# Substitutions in a minibinder against a DUF2141 domain-containing protein

The target was a DUF2141 domain-containing protein from Nostocales.

Target sequence: MIKQVTVSMMLLATVGNLAWSSSAKANFQGKLTVNIDGLNNQKGQVCINLFASSQGFPSDRQRVFKQQCTKISEIPLQVSFENLPAGSYAVAVIHDENSDRTLNRNSLSMPTEGFGFSRNPEVRTKAPKFSETAFLVAGPNTNIQIQMTYL

Starting binder sequence: HLSLAEQRDRIAARKRRILRRKAEEALGAGPDDPRVRELMARLDEVLRGFLQSSADSQADLDFNVWLLKQYAFRAIRDYLAQ

Predicted structure:
Amino acid sequence: MIKQVTVSMMLLATVGNLAWSSSAKANFQGKLTVNIDGLNNQKGQVCINLFASSQGFPSDRQRVFKQQCTKISEIPLQVSFENLPAGSYAVAVIHDENSDRTLNRNSLSMPTEGFGFSRNPEVRTKAPKFSETAFLVAGPNTNIQIQMTYL
Amino acid sequence: HLSLAEQRDRIAARKRRILRRKAEEALGAGPDDPRVRELMARLDEVLRGFLQSSADSQADLDFNVWLLKQYAFRAIRDYLAQ
């Protein structure tokens, strides 16, 4: 993929031959590895939500492109997504220690205990924008690190 | 029909009423008790943060409401632990 970029630079000189290089446009299948740091315990589960566009980011589950939910076997936790087309992605991570919280609580509803986002934006009172969290998958291997936040 | 900002404002008003009841319950005290007033002052700071938040979509607003709940719960817990 990356080596094909230099071929694209020659597009004006070889429009008929290089505009449609099959290796540059073919079914790109990148691997994304997500390294999750700062988990403060192994209770409950972690869900990693991969978004391929701003639609529904960060909280609309029906707009998630790919999701993996897993128990925490080790800290730090590593999760991979295979067969990703080249493109811009964002990741939202939720650590849900008490996934079966019910309607009859005395206090405020107890939501999930921790969260994280690709590119580690500062999150205080509002959702980060997709643009603040987005990263490119363009090669065979992409690695990101996400630092969990507990409030 | 409501804009996201109008929804935010209405949510904040409703949550403030709920938080006042929860503060009274947690302290075992009425609205005039100094401890209830002090806790409500802290919760009003949390609500102000939420009211100043922006949202470009329903998904943003839903996440901002989740943050509000987290901060409010922490404020109550921390107040009770002091």
């Amino acid at each position: 993929m990356i080596k094909q970029v230099t071929v694209s630079m020659m597009l004006l000189a070889t429009v008929g031959n290089l505009a449609w290089s099959s290796s540059a446009k073919a079914n790109f299948q990148g691997k994304l590895t997500v390294n999750i740091d700062g988990l403060n315990n192994q209770k409950g589960q972690v869900c990693i939500n991969l978004f391929a566009s701003s639609q529904g980011f960060p909280s609309d589950r029906q707009r998630v492109f790919k999701q993996q939910c897993t128990k925490i076997s080790e800290i730090p936790l590593q999760v991979s997504f295979e067969n990703l087309p080249a493109g811009s992605y964002a990741v939202a991570v939720i650590h849900d220690e008490n996934s079966d919280r019910t309607l009859n609580r005395n206090s405020l509803s107890m939501p999930t205990e921790g969260f994280g986002f690709s590119r580690n934006p500062e999150v205080r009172t509002k959702a980060p924008k997709f643009s603040e969290t987005a990263f490119l998958v363009a090669g065979p291997n992409t690695n990101i690190q996400i630092q969990m936040t507990y409030l | 029909h409501l804009s996201l900002a109008e929804q935010r404002d209405r949510i904040a008003a409703r949550k403030r009423r709920i938080l006042r009841r929860k503060a009274e319950e947690a302290l075992g005290a009425g609205p005039d008790d100094p401890r209830v007033r002090e806790l409500m002052a802290r919760l009003d700071e949390v609500l102000r943060g939420f009211l100043q938040s922006s949202a470009d979509s329903q998904a943003d607003l839903d996440f901002n409401v989740w943050l509000l709940k987290q901060y409010a719960f922490r404020a109550i817990r921390d107040y009770l632990a002091q």

Every complex described here was modelled, and every outcome is a prediction from those models rather than a measurement.

1. D62E + N64I, both in the binder's third helix, came out behind the starting design in the prediction. N64 had rested against target K126 and hydrogen-bonded to the backbone of target A127, while D62 only grazed target S59. Isoleucine has no side-chain group for that hydrogen bond, a plausible source of the loss. However, the variant could not be placed reliably on the target, and neither substitution was tried alone.

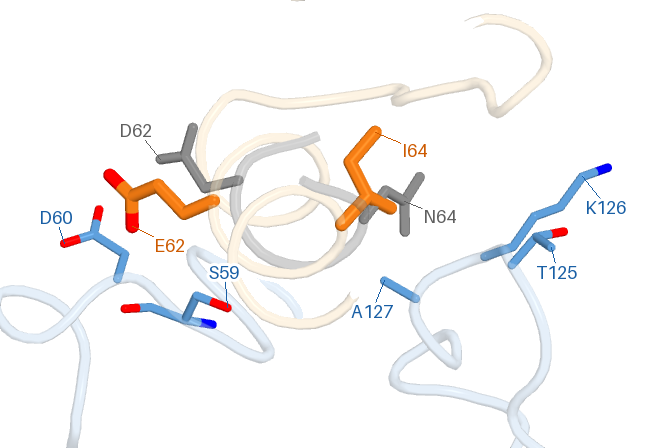
D62E + N64I near target S59, K126 and A127, with old side chains in gray, new ones in orange and target residues in blue. These views use one predicted model apiece and draw its polar contacts as dashes; the text goes by what most predictions agree on, which may be fewer bonds.

2. A59I + R74Y was expected to hurt binding. In helix 3, A59 had sat against target G56, with a backbone hydrogen bond to target S59. Farther along, R74 had touched target L151 and hydrogen-bonded to its backbone. A branched isoleucine may crowd the first site, or tyrosine may replace arginine poorly at the second, but the modelled complex was too uncertain to say.

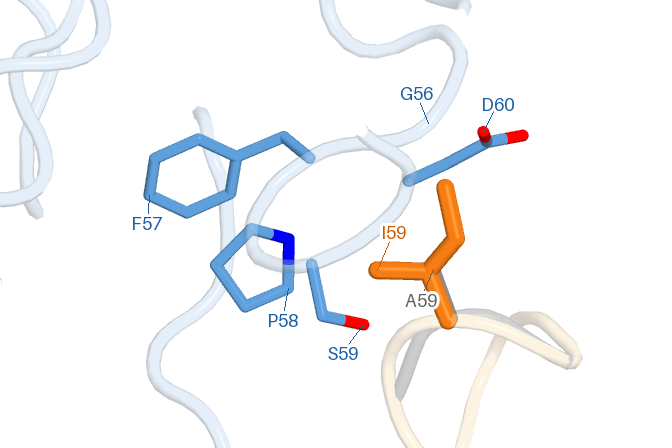
A59I, laid onto the earlier design's pose, near target G56, P58 and S59.

3. With Y71R alone, predicted affinity increased greatly, and the variant became the current lead. Like the tyrosine, this helix 3 arginine lay against target R124 and L151 and hydrogen-bonded to the R124 backbone. Elsewhere, binder Q70 lost its contact with target L151. A flexible side chain may fit this spot more comfortably than a rigid phenol ring, but the contacts do not explain so large a gain.

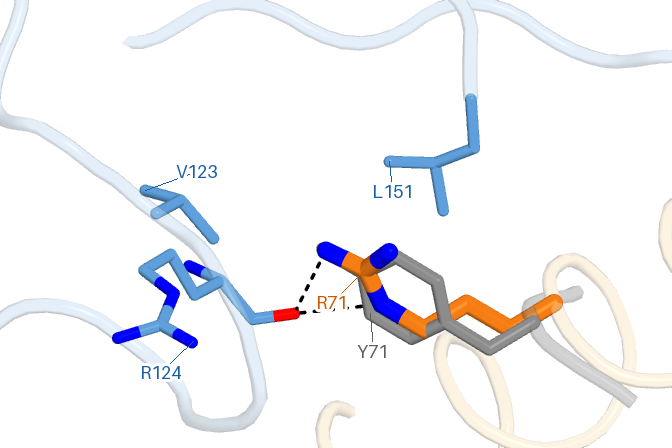
Y71R beside target V123, R124 and L151.

4. A59N + Q70Y was predicted to be very damaging. In the current lead, Q70 in helix 3 leaned on target E113 and hydrogen-bonded to its backbone, and A59 still met target G56 and S59. The variant had no dependable placement. As in round 2, enlarging A59 accompanied a loss, which suggests limited room there, although replacing the glutamine amide with a bulky ring could equally have been responsible.

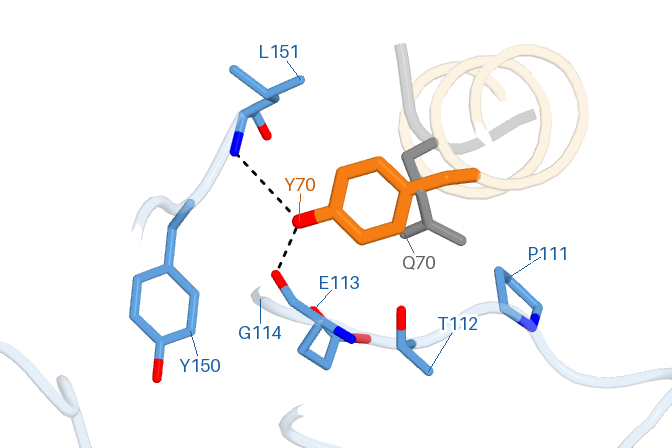
Q70Y near target T112, E113 and L151.

5. For S53Y + F63W, predicted binding was sharply reduced. S53, in the loop before helix 3, had touched target T125, while binder F63 nestled among target P58, F117, V123, K126 and A127. That largely nonpolar site may be too tight for the double ring of tryptophan. With no trustworthy model of the new contacts, the loop tyrosine could not be ruled out as the cause.

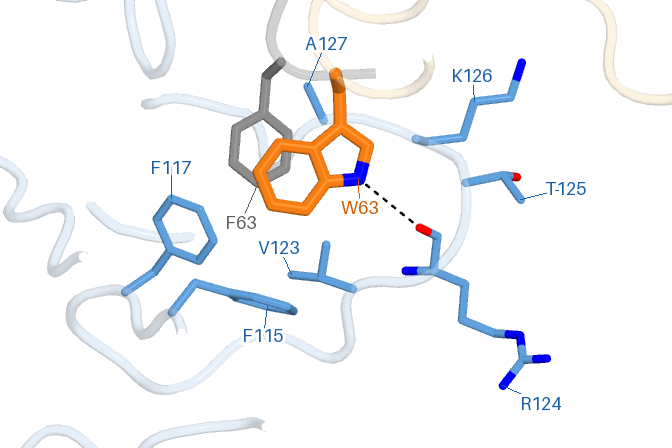
F63W among target F115, F117, V123 and A127.

6. F73G was predicted to be tolerated, with no clear change, so the current lead stayed. The phenylalanine, late in helix 3, had covered target S109 and M110, whereas glycine kept only a faint contact with M110. Since the whole ring could be removed, even in favor of a residue that usually weakens helices, it probably contributed little.

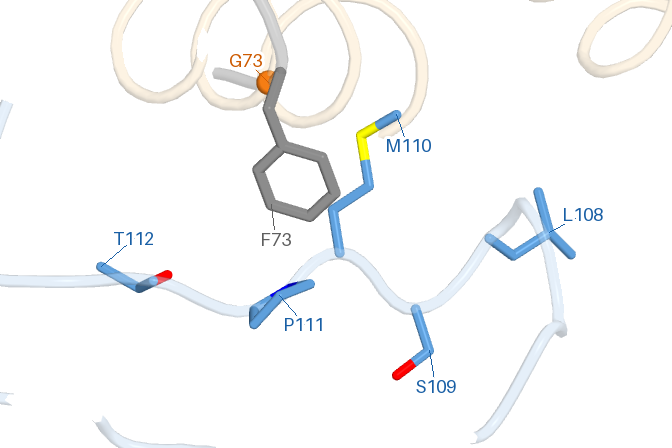
F73G beside target S109, M110 and T112.

7. L19Y + D60E came out ahead in the prediction, and both substitutions were carried forward. Position 19, in helix 1, had no lasting target contact as either residue. In helix 3, D60 had rested on target A127, and E60 kept that contact while adding packing and a salt bridge with target K129. Binder Q70 meanwhile stopped packing against target E113. The extra methylene of glutamate probably brought the charge within reach of the lysine, making D60E the likelier contributor, though it was not isolated.

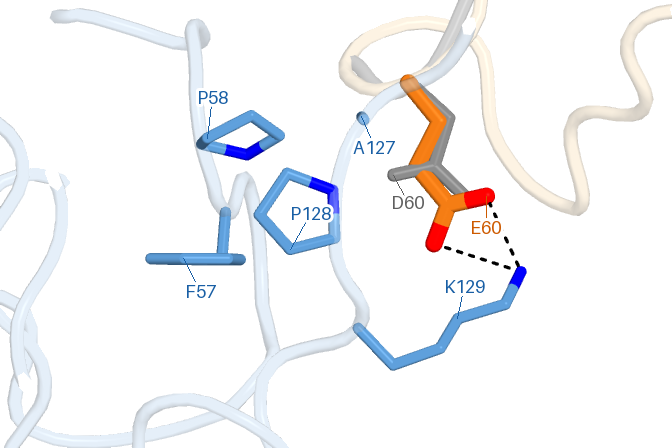
D60E near target P58, A127 and K129.

8. With E60Y + L80I, predicted affinity decreased steeply. Y60 lay against target P58, A127 and K129 and hydrogen-bonded to the backbone of target F130, but the salt bridge was gone, as was the contact between binder S53 and target T125. Position 80, near the end of helix 3, had no persistent target contact before or after. The likely reading is that the new contacts could not make up for the lost charge pair, although an effect of L80I on the helix remains possible.

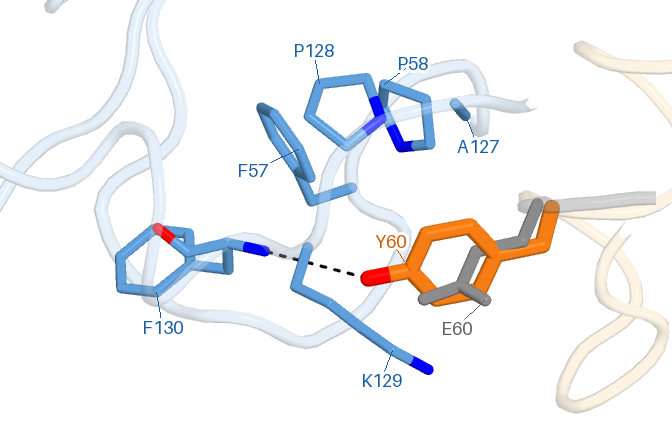
E60Y near target P58, A127, K129 and F130.

9. F63N + R71K came out far behind the current lead in the prediction. F63 had been surrounded by target P58, F115, F117 and A127, a setting poorly suited to a small polar amide. R71 had touched target R124 and L151 and hydrogen-bonded to the R124 backbone, despite the nearby like charge. Losing the aromatic ring seems the more serious change, but the variant's position was unresolved and the lysine was never tested separately.

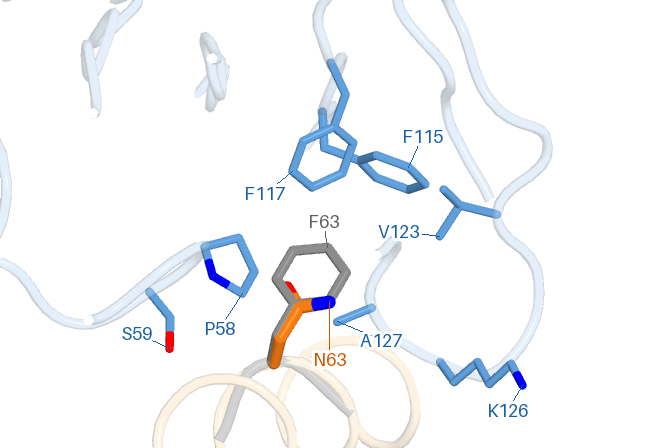
F63N, laid onto the earlier design's pose, near target P58, F115, F117 and A127.

10. F63L + R77M was expected to hurt binding badly. R77, late in helix 3, had only brushed target T112, which points toward the loss of F63 from its site by target F115 and F117. Leucine is nonpolar but lacks the size and flat face of phenylalanine. Together with rounds 5 and 9, this suggests a site selective for shape, though each of those variants had a second substitution and none gave a reliable complex.

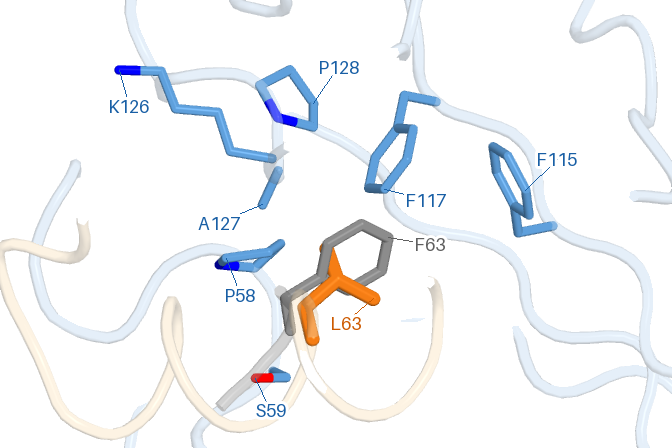
F63L among target P58, F115, F117 and A127.

11. F73Y left predicted binding essentially unchanged and was not kept. The ring exchanged its contact with target M110 for contacts with target P111 and T112, while binder R71 lost both its hydrogen bond and its packing with target R124. These changes may have offset one another, or, as round 6 suggested for position 73, they may simply have mattered little.

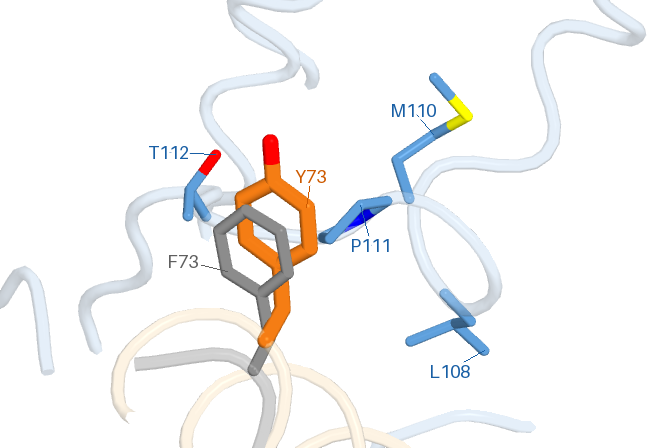
F73Y beside target M110, P111 and T112.

12. W66F + F73A was predicted to be advantageous, and this variant took over as the current lead. In the middle of helix 3, W66 had leaned on target F115, whereas the smaller F66 reached target I94 and E113 as well. A73 only skimmed target M110 and T112. Binder Q70 gained packing against target T112, E113 and L151, while binder S53 and R71 lost theirs against target T125 and R124, respectively. Trimming two bulky side chains may have let the helix settle better, but neither substitution can be credited alone.

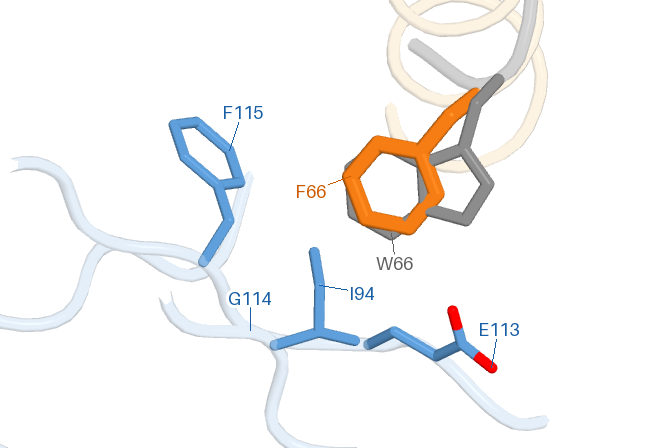
W66F near target I94, E113 and F115.

13. S54D came out level with the current lead in the prediction and was not carried forward. This loop serine had made marginal contact with target K126, and the aspartate formed a salt bridge with it. A charge pair on a flexible loop may gain only about as much as it costs to shed water and restrict motion, which could explain why the new bridge brought no benefit.

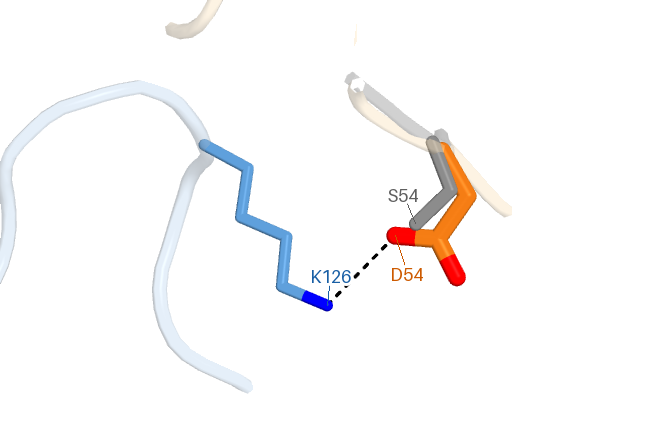
S54D beside target K126.

14. After R71H, predicted affinity held about steady, and arginine was retained. By this stage R71 lay against target T125 and L151. Histidine kept the L151 contact and restored the hydrogen bond to the backbone of target R124. Tyrosine had also made that bond before round 3, so the bond alone does not seem to determine which residue suits this position.

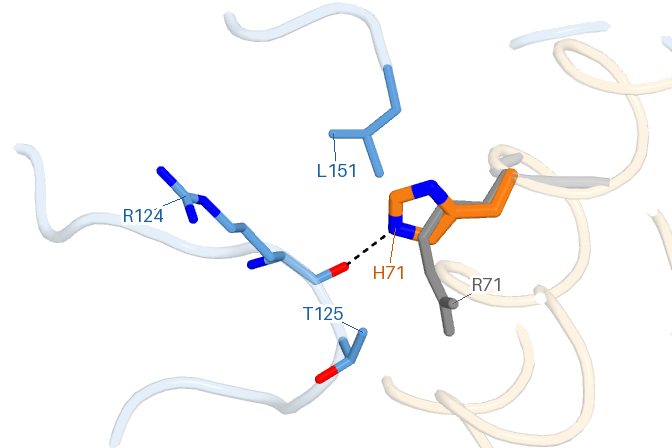
R71H near target R124, T125 and L151.

15. Q70L was expected neither to help nor to hurt, so the current lead stood. Glutamine had touched target T112, E113 and L151 and hydrogen-bonded to the E113 backbone. Leucine gave up the bond and the T112 contact but kept the others and reached target F115. Nonpolar packing may therefore have compensated for the lost polar interaction.

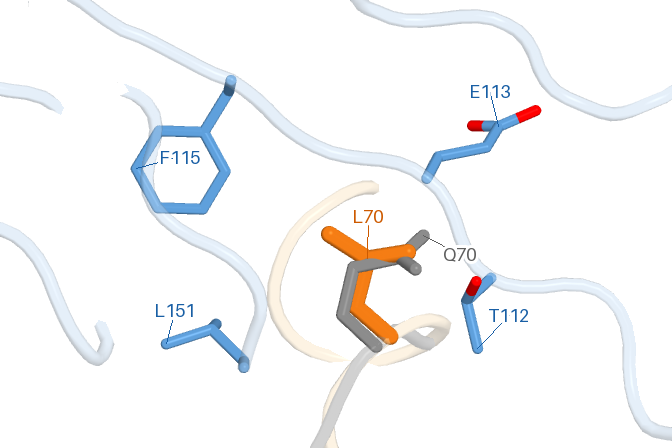
Q70L among target T112, E113, F115 and L151.

16. With F66R, predicted binding was reduced. Arginine formed a salt bridge with target E113 but lost the ring's packing against target I94, E113 and F115, and binder Q70 lost contact with target T112. As a single substitution, this is fairly direct evidence that the patch formed by the strand residues I94 and F115 favors nonpolar cover over a neighboring charge pair.

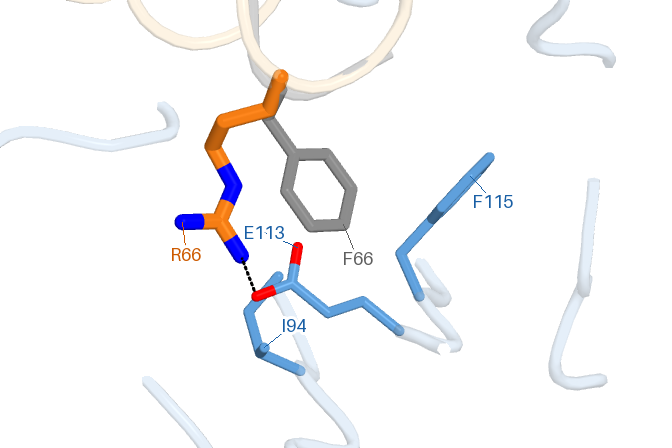
F66R near target I94, E113 and F115.

The best design overall was the lead from round 12. It carried L19Y + D60E + W66F + Y71R + F73A and came out far ahead of the start in the prediction, with a confidently modelled interface.

Final binder sequence: HLSLAEQRDRIAARKRRIYRRKAEEALGAGPDDPRVRELMARLDEVLRGFLQSSADSQAELDFNVFLLKQRAARAIRDYLAQ

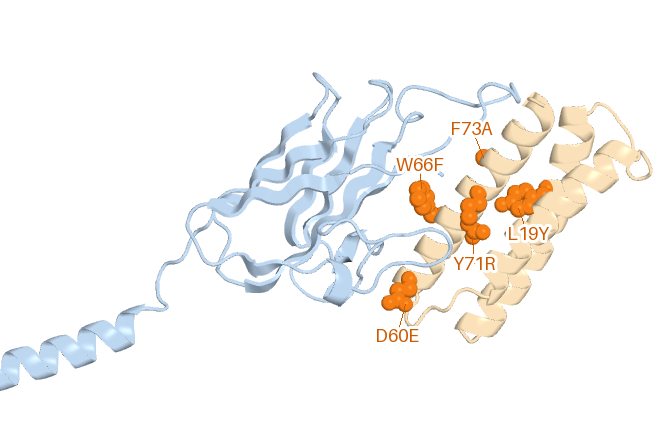
The whole final complex, with the target in pale blue, the binder in pale orange and the side chains that differ from the start as orange spheres.

For this target, the predictions favored a helix with a nonpolar center and polar flanks. Phenylalanines at binder positions 63 and 66, together with L67, covered target P58, I94, F115, F117 and V123. On one flank, binder D56 and E60 paired with target K129, a small A59 fitted against target G56, and N64 hydrogen-bonded to the backbone of target A127. On the other, binder Q70, R71 and R74 gathered around target L151. Arginine was strongly favored over tyrosine at 71, with histidine about as good as arginine, and position 70 accepted glutamine or leucine. Position 73 needed no large side chain, and an acid at 54 added nothing clear.

The predictions argued most directly against arginine at 66. With less certainty, because the substitutions came in pairs, they also argued against replacing F63, enlarging A59, removing the N64 amide or trading the acid at 60 for an aromatic ring.